Researcher: The target is 4-carboxymuconolactone decarboxylase.

Target sequence: MDEKQRYDAGMQVRRAVLGDAHVDRSLEKLNDFNGEFQEMITRHAWGDIWTRPGLPRHTRSLITIAMLIGMNRNDELKLHLRAAANNGVTRDEIKEVLMQSAIYCGIPAANATFHMAESVWDELGVESRQQ

Starting binder: NEEVDEFRKIYKSFKKEYKKLMKKYNKMEDKGEEREKLAEKILDMVEDQKDEVLDLKSELKELGDISEEEKEELFEMAEILDFQINILKRLLAQ

In silico complex, binder last:
Amino acid sequence: MDEKQRYDAGMQVRRAVLGDAHVDRSLEKLNDFNGEFQEMITRHAWGDIWTRPGLPRHTRSLITIAMLIGMNRNDELKLHLRAAANNGVTRDEIKEVLMQSAIYCGIPAANATFHMAESVWDELGVESRQQ
Amino acid sequence: NEEVDEFRKIYKSFKKEYKKLMKKYNKMEDKGEEREKLAEKILDMVEDQKDEVLDLKSELKELGDISEEEKEELFEMAEILDFQINILKRLLAQ
Repeated sequence: MDEKQRYDAGMQVRRAVLGDAHVDRSLEKLNDFNGEFQEMITRHAWGDIWTRPGLPRHTRSLITIAMLIGMNRNDELKLHLRAAANNGVTRDEIKEVLMQSAIYCGIPAANATFHMAESVWDELGVESRQQ
Repeated sequence: NEEVDEFRKIYKSFKKEYKKLMKKYNKMEDKGEEREKLAEKILDMVEDQKDEVLDLKSELKELGDISEEEKEELFEMAEILDFQINILKRLLAQ
């Protein structure tokens, strides 16, 4: 797979995970300072890592959310909480990640993320998967 | 920008209606034709709203009549609408 093919495959996954509107917003912000870095992200994060067959996209979304809680990256965390449904992740599964994160990331971070997730679900109209 | 101010009011009304209709959809126990038709109606409404915000952004950008803050705001609206569209499409595919 050449560099163009990897970029194109990466962009396809990036759009499937984060949505076209988010990706288009990011592409409009490209400039000579950030362009190579953004290309690297598309090629390697999305084209190399998110495409690996060892874990489904659903599981990768849960892992990513957990890491973002631990790193206290709230903007990225909110994005991935919004995108969770694109990856087949349910409210119940997010709850389990938050419960786990209280132990390994700290209760204040987990509590803040519970509030953030509730706000995201409210704006998206998301309901529990058991329906 | 005065057109952005007007659209903020439209979007606020859209959010109230979206929540109302999604709450109705979520409460429907029978997953029959009526529930599916409601989801299709909501999807059409969200798609129309997304088209409107993107059309406005393009128009104001072409005229040079939009601030960076206003552009980012319209992008965020489009982003949320896109997530809502994807949720509704998955609900309809079940």

All structures and outcomes here are computed predictions of binding, and none comes from an assay.

The first candidate is Lys31Glu, at a binder loop residue with no steady target contact. What happens?

Modeller: It is predicted to be neutral. Glu31 makes no lasting contact either, so the charge there probably matters little. The starting design remains the current lead.

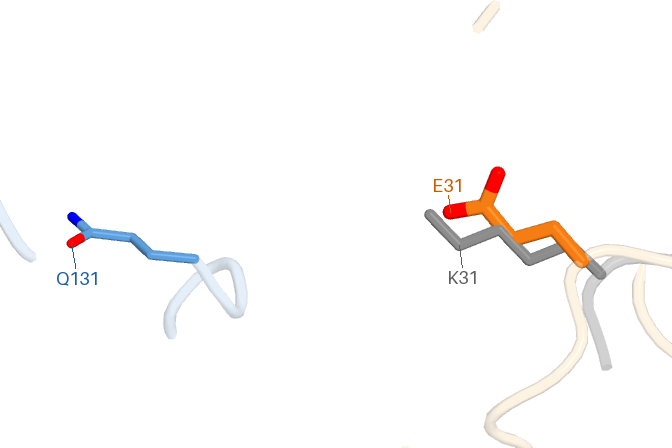
Lys31Glu near target Gln131, with the old side chain gray, the new one orange and target residues blue. Throughout, dashed lines are the polar contacts of just the one model drawn; the description keeps to bonds found in a majority of the models.

Researcher: What about Glu72Asp+Phe75Glu, in the binder's third helix? Glu72 forms salt bridges with target Arg25 and Lys29, and Phe75 packs against target Arg25 and Glu28.

Modeller: The modelled interface improves, making this the current lead. Asp72 keeps only the Arg25 bridge, and Glu75 also pairs with that arginine. The added attraction may outweigh repulsion from nearby target Glu28, though neither replacement is isolated.

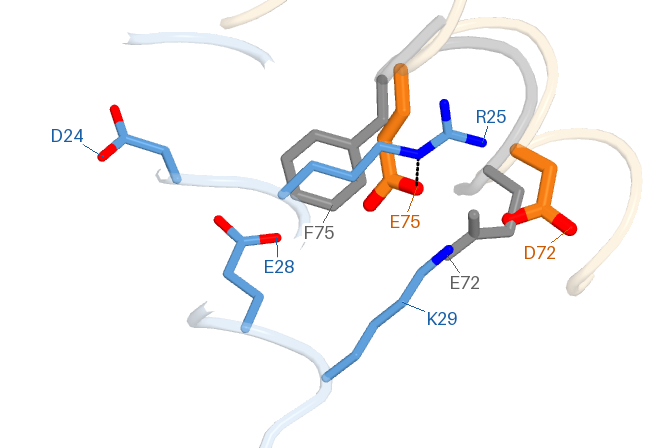
Glu72Asp+Phe75Glu with target Asp24, Arg25, Glu28 and Lys29.

Researcher: And Asp72Glu+Glu76Asp+Phe83Met? Asp72 pairs with target Arg25, Glu76 with Arg25 and Arg82, and Phe83 rests against target Leu18, Leu79, Arg82, Ala83 and Leu124.

Modeller: The combination is predicted to be deleterious. Glu72 regains target Lys29, but Met83 leaves the leucines and Asp76 loses Arg82. Aspartate may be too short to serve both arginines.

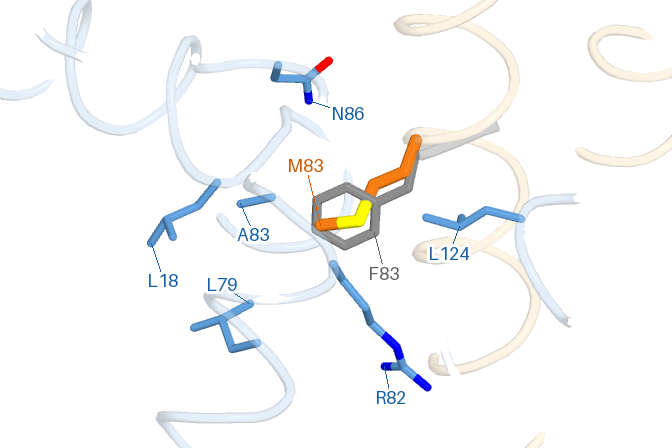
Phe83Met with target Leu18, Leu79, Arg82, Ala83 and Leu124.

Researcher: Next is Asp82Lys+Gln84Arg. Asp82 hydrogen-bonds to the backbone of target Asp20 and Ala21; Gln84 bonds to target Glu123's backbone and touches Leu124.

Modeller: The modelled interface deteriorates sharply, and the binder has no reliable placement. Lysine cannot accept backbone hydrogen bonds as aspartate does, which is a plausible cause, but this pair cannot establish it.

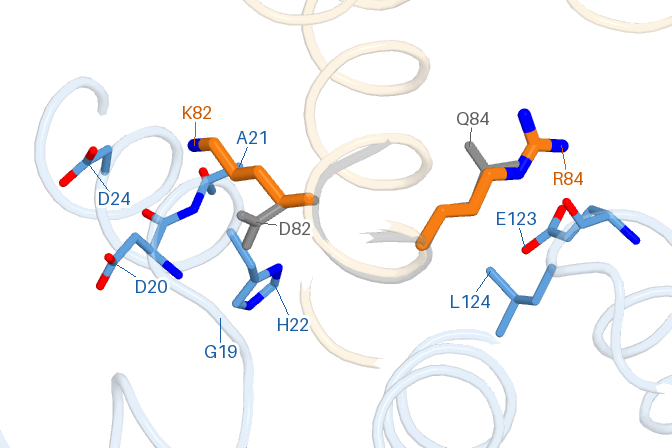
Asp82Lys+Gln84Arg laid onto the earlier design's pose, near target Asp20, Ala21, Glu123 and Leu124.

Researcher: How does Asn26Ala+Glu79His fare? Asn26, in the first helix, bonds to target Gly125's backbone. Glu79 lies against target Ala21, hydrogen-bonds to His22 and pairs with Arg25.

Modeller: It is predicted to be deleterious. Ala26 loses contact, and His79 retains just a hydrogen bond to target Arg25. Salt bridges rearrange nearby, apparently without compensating for the missing carboxylate.

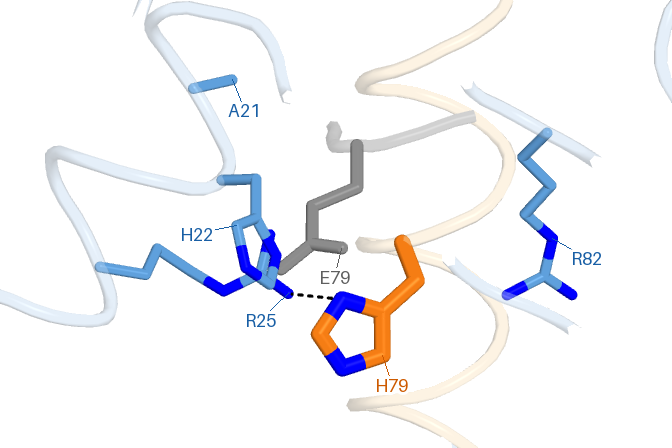
Glu79His with target Ala21, His22, Arg25 and Arg82.

Researcher: Consider Ile87Leu. The binder's isoleucine touches target Ala85, Leu124 and Val126.

Modeller: The modelled interface holds steady, so the current lead stays. Leu87 touches only target Leu124, suggesting that the other contacts contribute little.

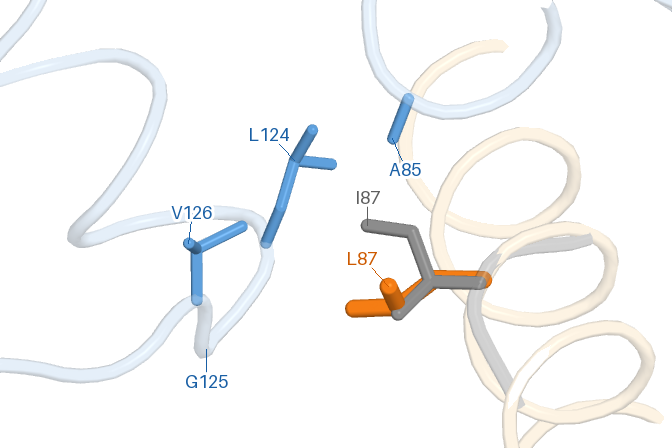
Ile87Leu with target Ala85, Leu124 and Val126.

Researcher: What does Phe83Tyr do, where the ring sits among the target's leucines, Arg82 and Ala83?

Modeller: It is predicted to be neutral and is not kept. Tyr83 preserves most of the packing, loses target Leu79 and bonds to Leu18's backbone. That bond may merely repay the cost of taking a hydroxyl out of water.

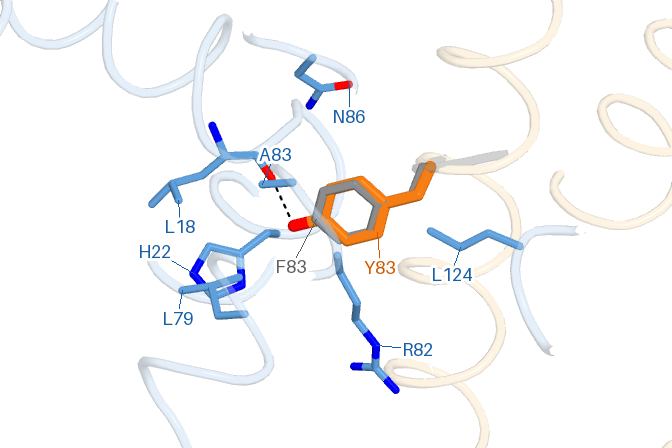
Phe83Tyr with target Leu18, Leu79, Arg82 and Leu124.

Researcher: Then Tyr18Trp+Glu79Ser? Tyr18, in the first helix, packs against target Leu124 and bonds to its backbone, while Glu79 engages target Ala21, His22 and Arg25.

Modeller: Here the modelled interface deteriorates greatly. Trp18 keeps target Leu124 and adds Gly125, but Ser79 only grazes Ala21 and His22. The short, uncharged serine is the likelier culprit.

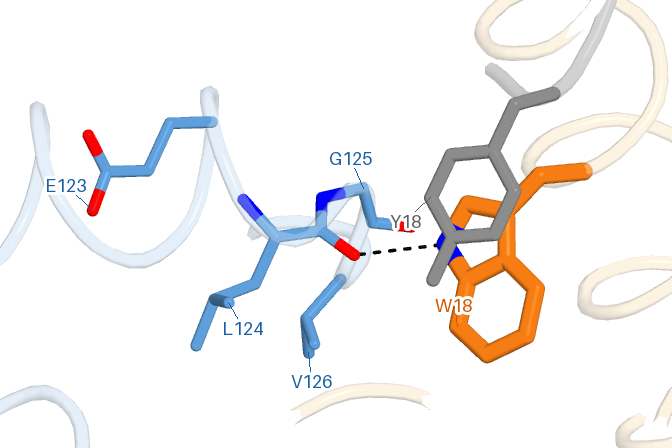
Tyr18Trp with target Glu123, Leu124, Gly125 and Val126.

Researcher: What of Met22Gln+Glu79Thr? Met22 leans on target Gly125, and Glu79 has the same partners as before.

Modeller: This pair is predicted to be strongly deleterious. Both new residues hardly reach the target. Threonine offers neither glutamate's length nor its charge, which probably matters beside target His22 and Arg25.

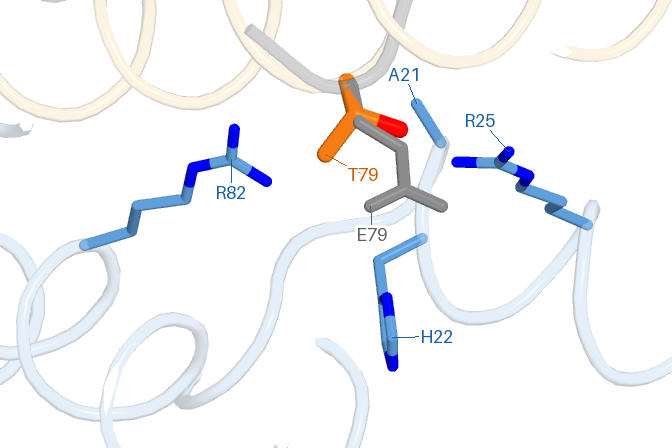
Glu79Thr with target Ala21, His22, Arg25 and Arg82.

Researcher: Take Asp72Phe+Glu76Gly+Phe83Leu. Both acids pair with target Arg25, Glu76 also reaches Arg82, and Phe83 occupies the target's leucine patch.

Modeller: The modelled interface deteriorates severely. Phe72 merely packs against target Arg25, Gly76 has no steady contact, and Leu83 touches target Arg82, Asn86 and Leu124. Removing the salt bridges likely hurts, and glycine may also loosen the helix.

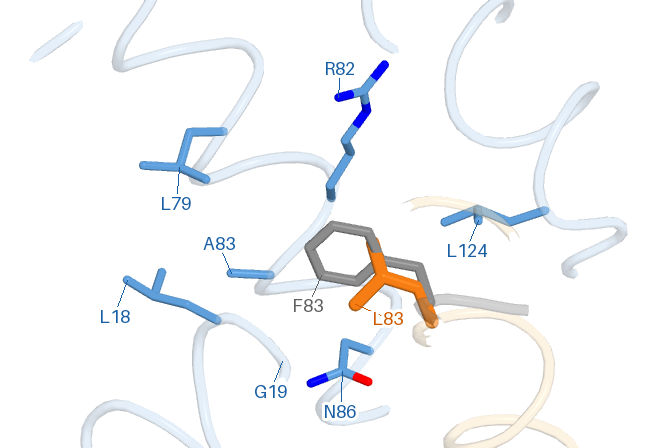
Phe83Leu with target Leu18, Leu79, Arg82, Asn86 and Leu124.

Researcher: And Lys19Leu+Glu75Arg+Glu79Tyr? Lys19 pairs with target Asp122, both glutamates pair with target Arg25, and Glu79 also bonds to His22.

Modeller: A strongly deleterious effect is predicted, with no dependable binding arrangement. Removing those acids and placing an arginine near target Arg25 could turn attraction into repulsion, though the individual effects are unresolved.

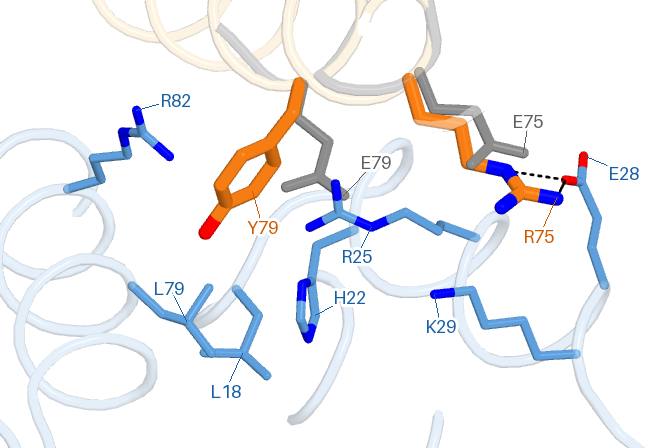
Glu75Arg+Glu79Tyr with target His22, Arg25, Glu28 and Arg82.

Researcher: How about Glu75Asp+Phe83Ile? Glu75 pairs with target Arg25 close to Glu28, and Phe83 contacts the target's leucines, Arg82 and Ala83.

Modeller: The modelled interface is about as good, and the current lead stands. Asp75 keeps the bridge, Ile83 touches target Arg82, Asn86 and Leu124, and binder Glu79 gains a bridge to Arg82. The ring at 83 thus seems dispensable.

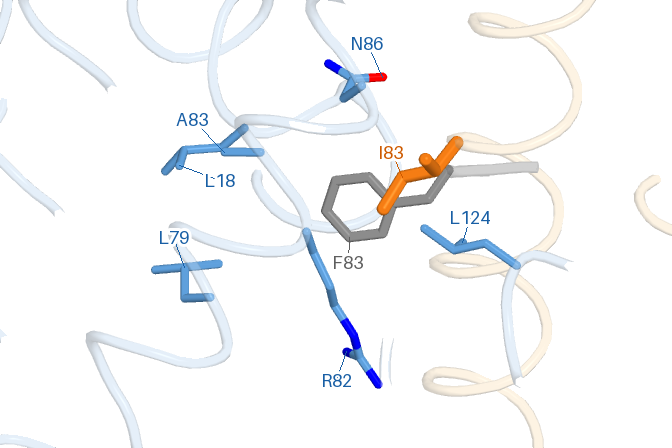
Phe83Ile with target Leu18, Leu79, Arg82, Asn86 and Leu124.

Researcher: Next is Tyr18Leu+Glu75Gln, where Tyr18 holds target Leu124 and Glu75 pairs with target Arg25.

Modeller: These replacements are predicted to be deleterious. Leu18 shifts to target Val126, and binder Phe83 and Ile87 also leave Leu124. Gln75 trades its salt bridge for a bond to target Ala21's backbone. Either rearrangement could be responsible.

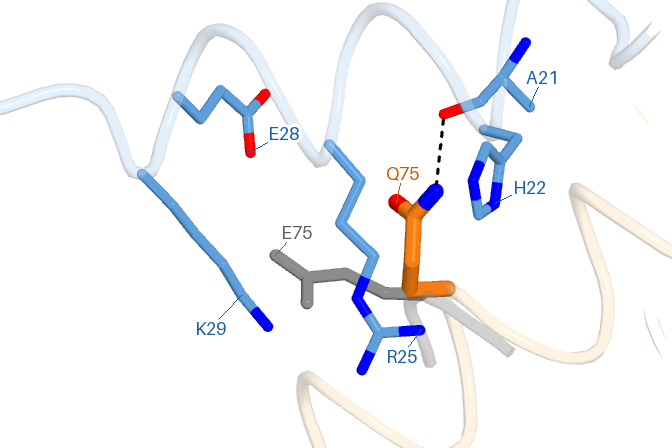
Glu75Gln with target Ala21, Arg25 and Glu28.

Researcher: What about Glu75Trp+Phe83Ala+Gln84Arg? Glu75 sits by target Arg25 and Glu28, Phe83 covers the leucine patch, and Gln84 contacts target Glu123 and Leu124.

Modeller: The modelled interface improves, and this becomes the current lead. Trp75 lies across target Asp24, Arg25 and Glu28, donating a hydrogen bond to Glu28. Ala83 touches only target Arg82, while Arg84 preserves glutamine's contacts. Binder Lys61 gains a bridge to target Glu28, and Glu79 to Arg82.

Broad packing and relief from repulsion near target Glu28 may help, but no replacement earns sole credit. Since Arg84 is tolerated here, Asp82Lys looks the likelier problem in their earlier pairing.

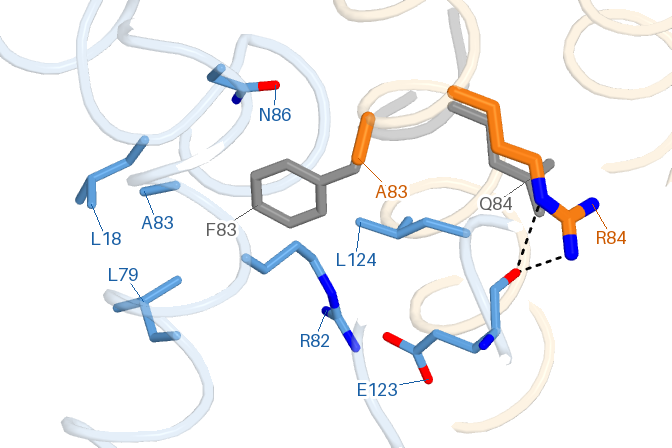
Phe83Ala+Gln84Arg with target Arg82, Glu123 and Leu124.

Researcher: From there, Glu79Val+Asp82Tyr? Glu79 now pairs with target Arg25 and Arg82 and bonds to His22; Asp82 bonds to the backbone of target Asp20 and Ala21.

Modeller: The prediction is strongly deleterious. Both new residues touch target Ala21, and Val79 also meets His22, but their polar interactions are gone. Packing alone apparently cannot replace them.

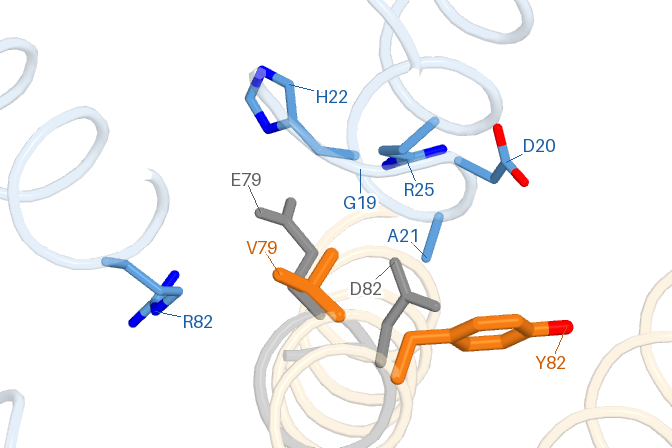
Glu79Val+Asp82Tyr with target Asp20, Ala21, His22, Arg25 and Arg82.

Researcher: And Lys61Gln+Glu79Ala? Lys61, in the second helix, pairs with target Glu28, while Glu79 links target His22, Arg25 and Arg82.

Modeller: The modelled interface deteriorates. Gln61 and Ala79 make only glancing contact. Their lost salt bridges probably outweigh a new one between binder Asp72 and target Lys29.

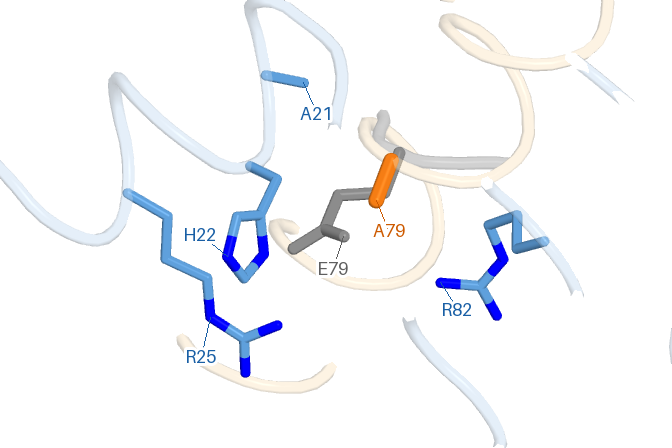
Glu79Ala with target Ala21, His22, Arg25 and Arg82.

Researcher: What does Phe14Tyr do? This residue in the binder's first helix has no steady target contact.

Modeller: It is predicted to be beneficial and is carried forward. Tyr14 has no steady contact either, so direct interactions do not explain the gain. Binder Lys15 takes over target Asp122 from Lys19, while Tyr18's backbone bond and Arg84's packing with target Leu124 are lost. The helix may settle differently.

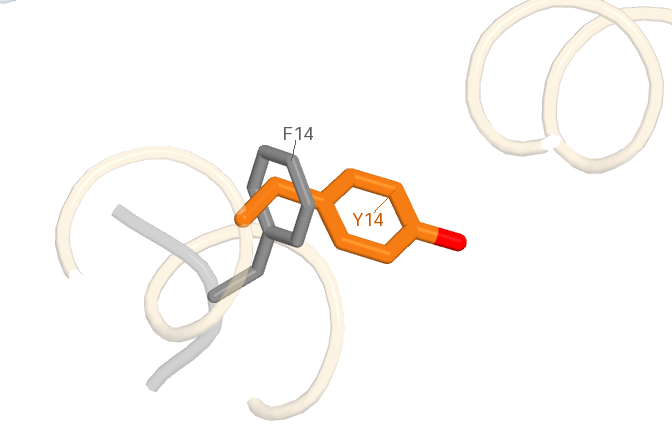
Phe14Tyr, with no target residue close enough to be drawn.

Researcher: Which design is best overall?

Modeller: That one, which differs from the start by Phe14Tyr+Glu72Asp+Phe75Trp+Phe83Ala+Gln84Arg. Its modelled interface is greatly improved and confidently placed.

Final binder: NEEVDEFRKIYKSYKKEYKKLMKKYNKMEDKGEEREKLAEKILDMVEDQKDEVLDLKSELKELGDISEEEKDELWEMAEILDARINILKRLLAQ

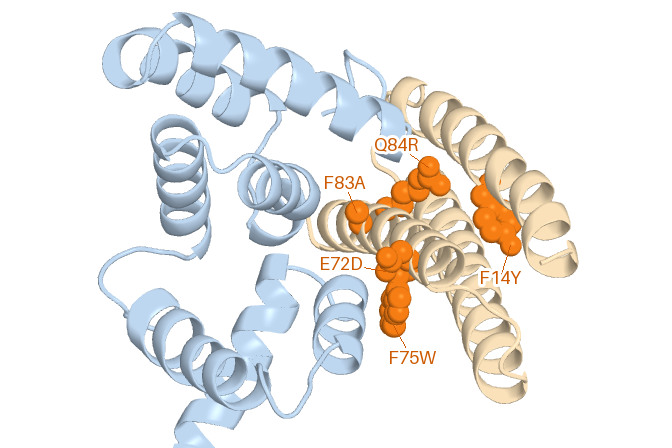
The final complex, with the target pale blue, the binder pale orange and side chains that differ from the start as orange spheres.

Researcher: What does this target want from a binder?

Modeller: The predictions favor an acidic face on the third helix: Asp72 for target Arg25, Glu76 and Glu79 for both Arg25 and Arg82, and Asp82 for the backbone of target Asp20 and Ala21. Glu79 also bonds to target His22. Every candidate replacing binder Glu76, Glu79 or Asp82 fares worse, although each carries other replacements too.

In the best design, Trp75 spreads across target Asp24, Arg25 and Glu28, and binder Lys57 and Lys61 pair with Glu28. Binder Lys15 meets target Asp122, and Arg84 bonds to the backbone of target Glu123 and Leu124. Tyrosine is favored at binder position 14, apparently indirectly, while position 83 accepts side chains from alanine to tyrosine in suitable combinations.

The predictions argue against shortening or neutralizing the glutamates at 76 and 79, giving up the aspartate at 82, or pointing positive charge at the target's arginines.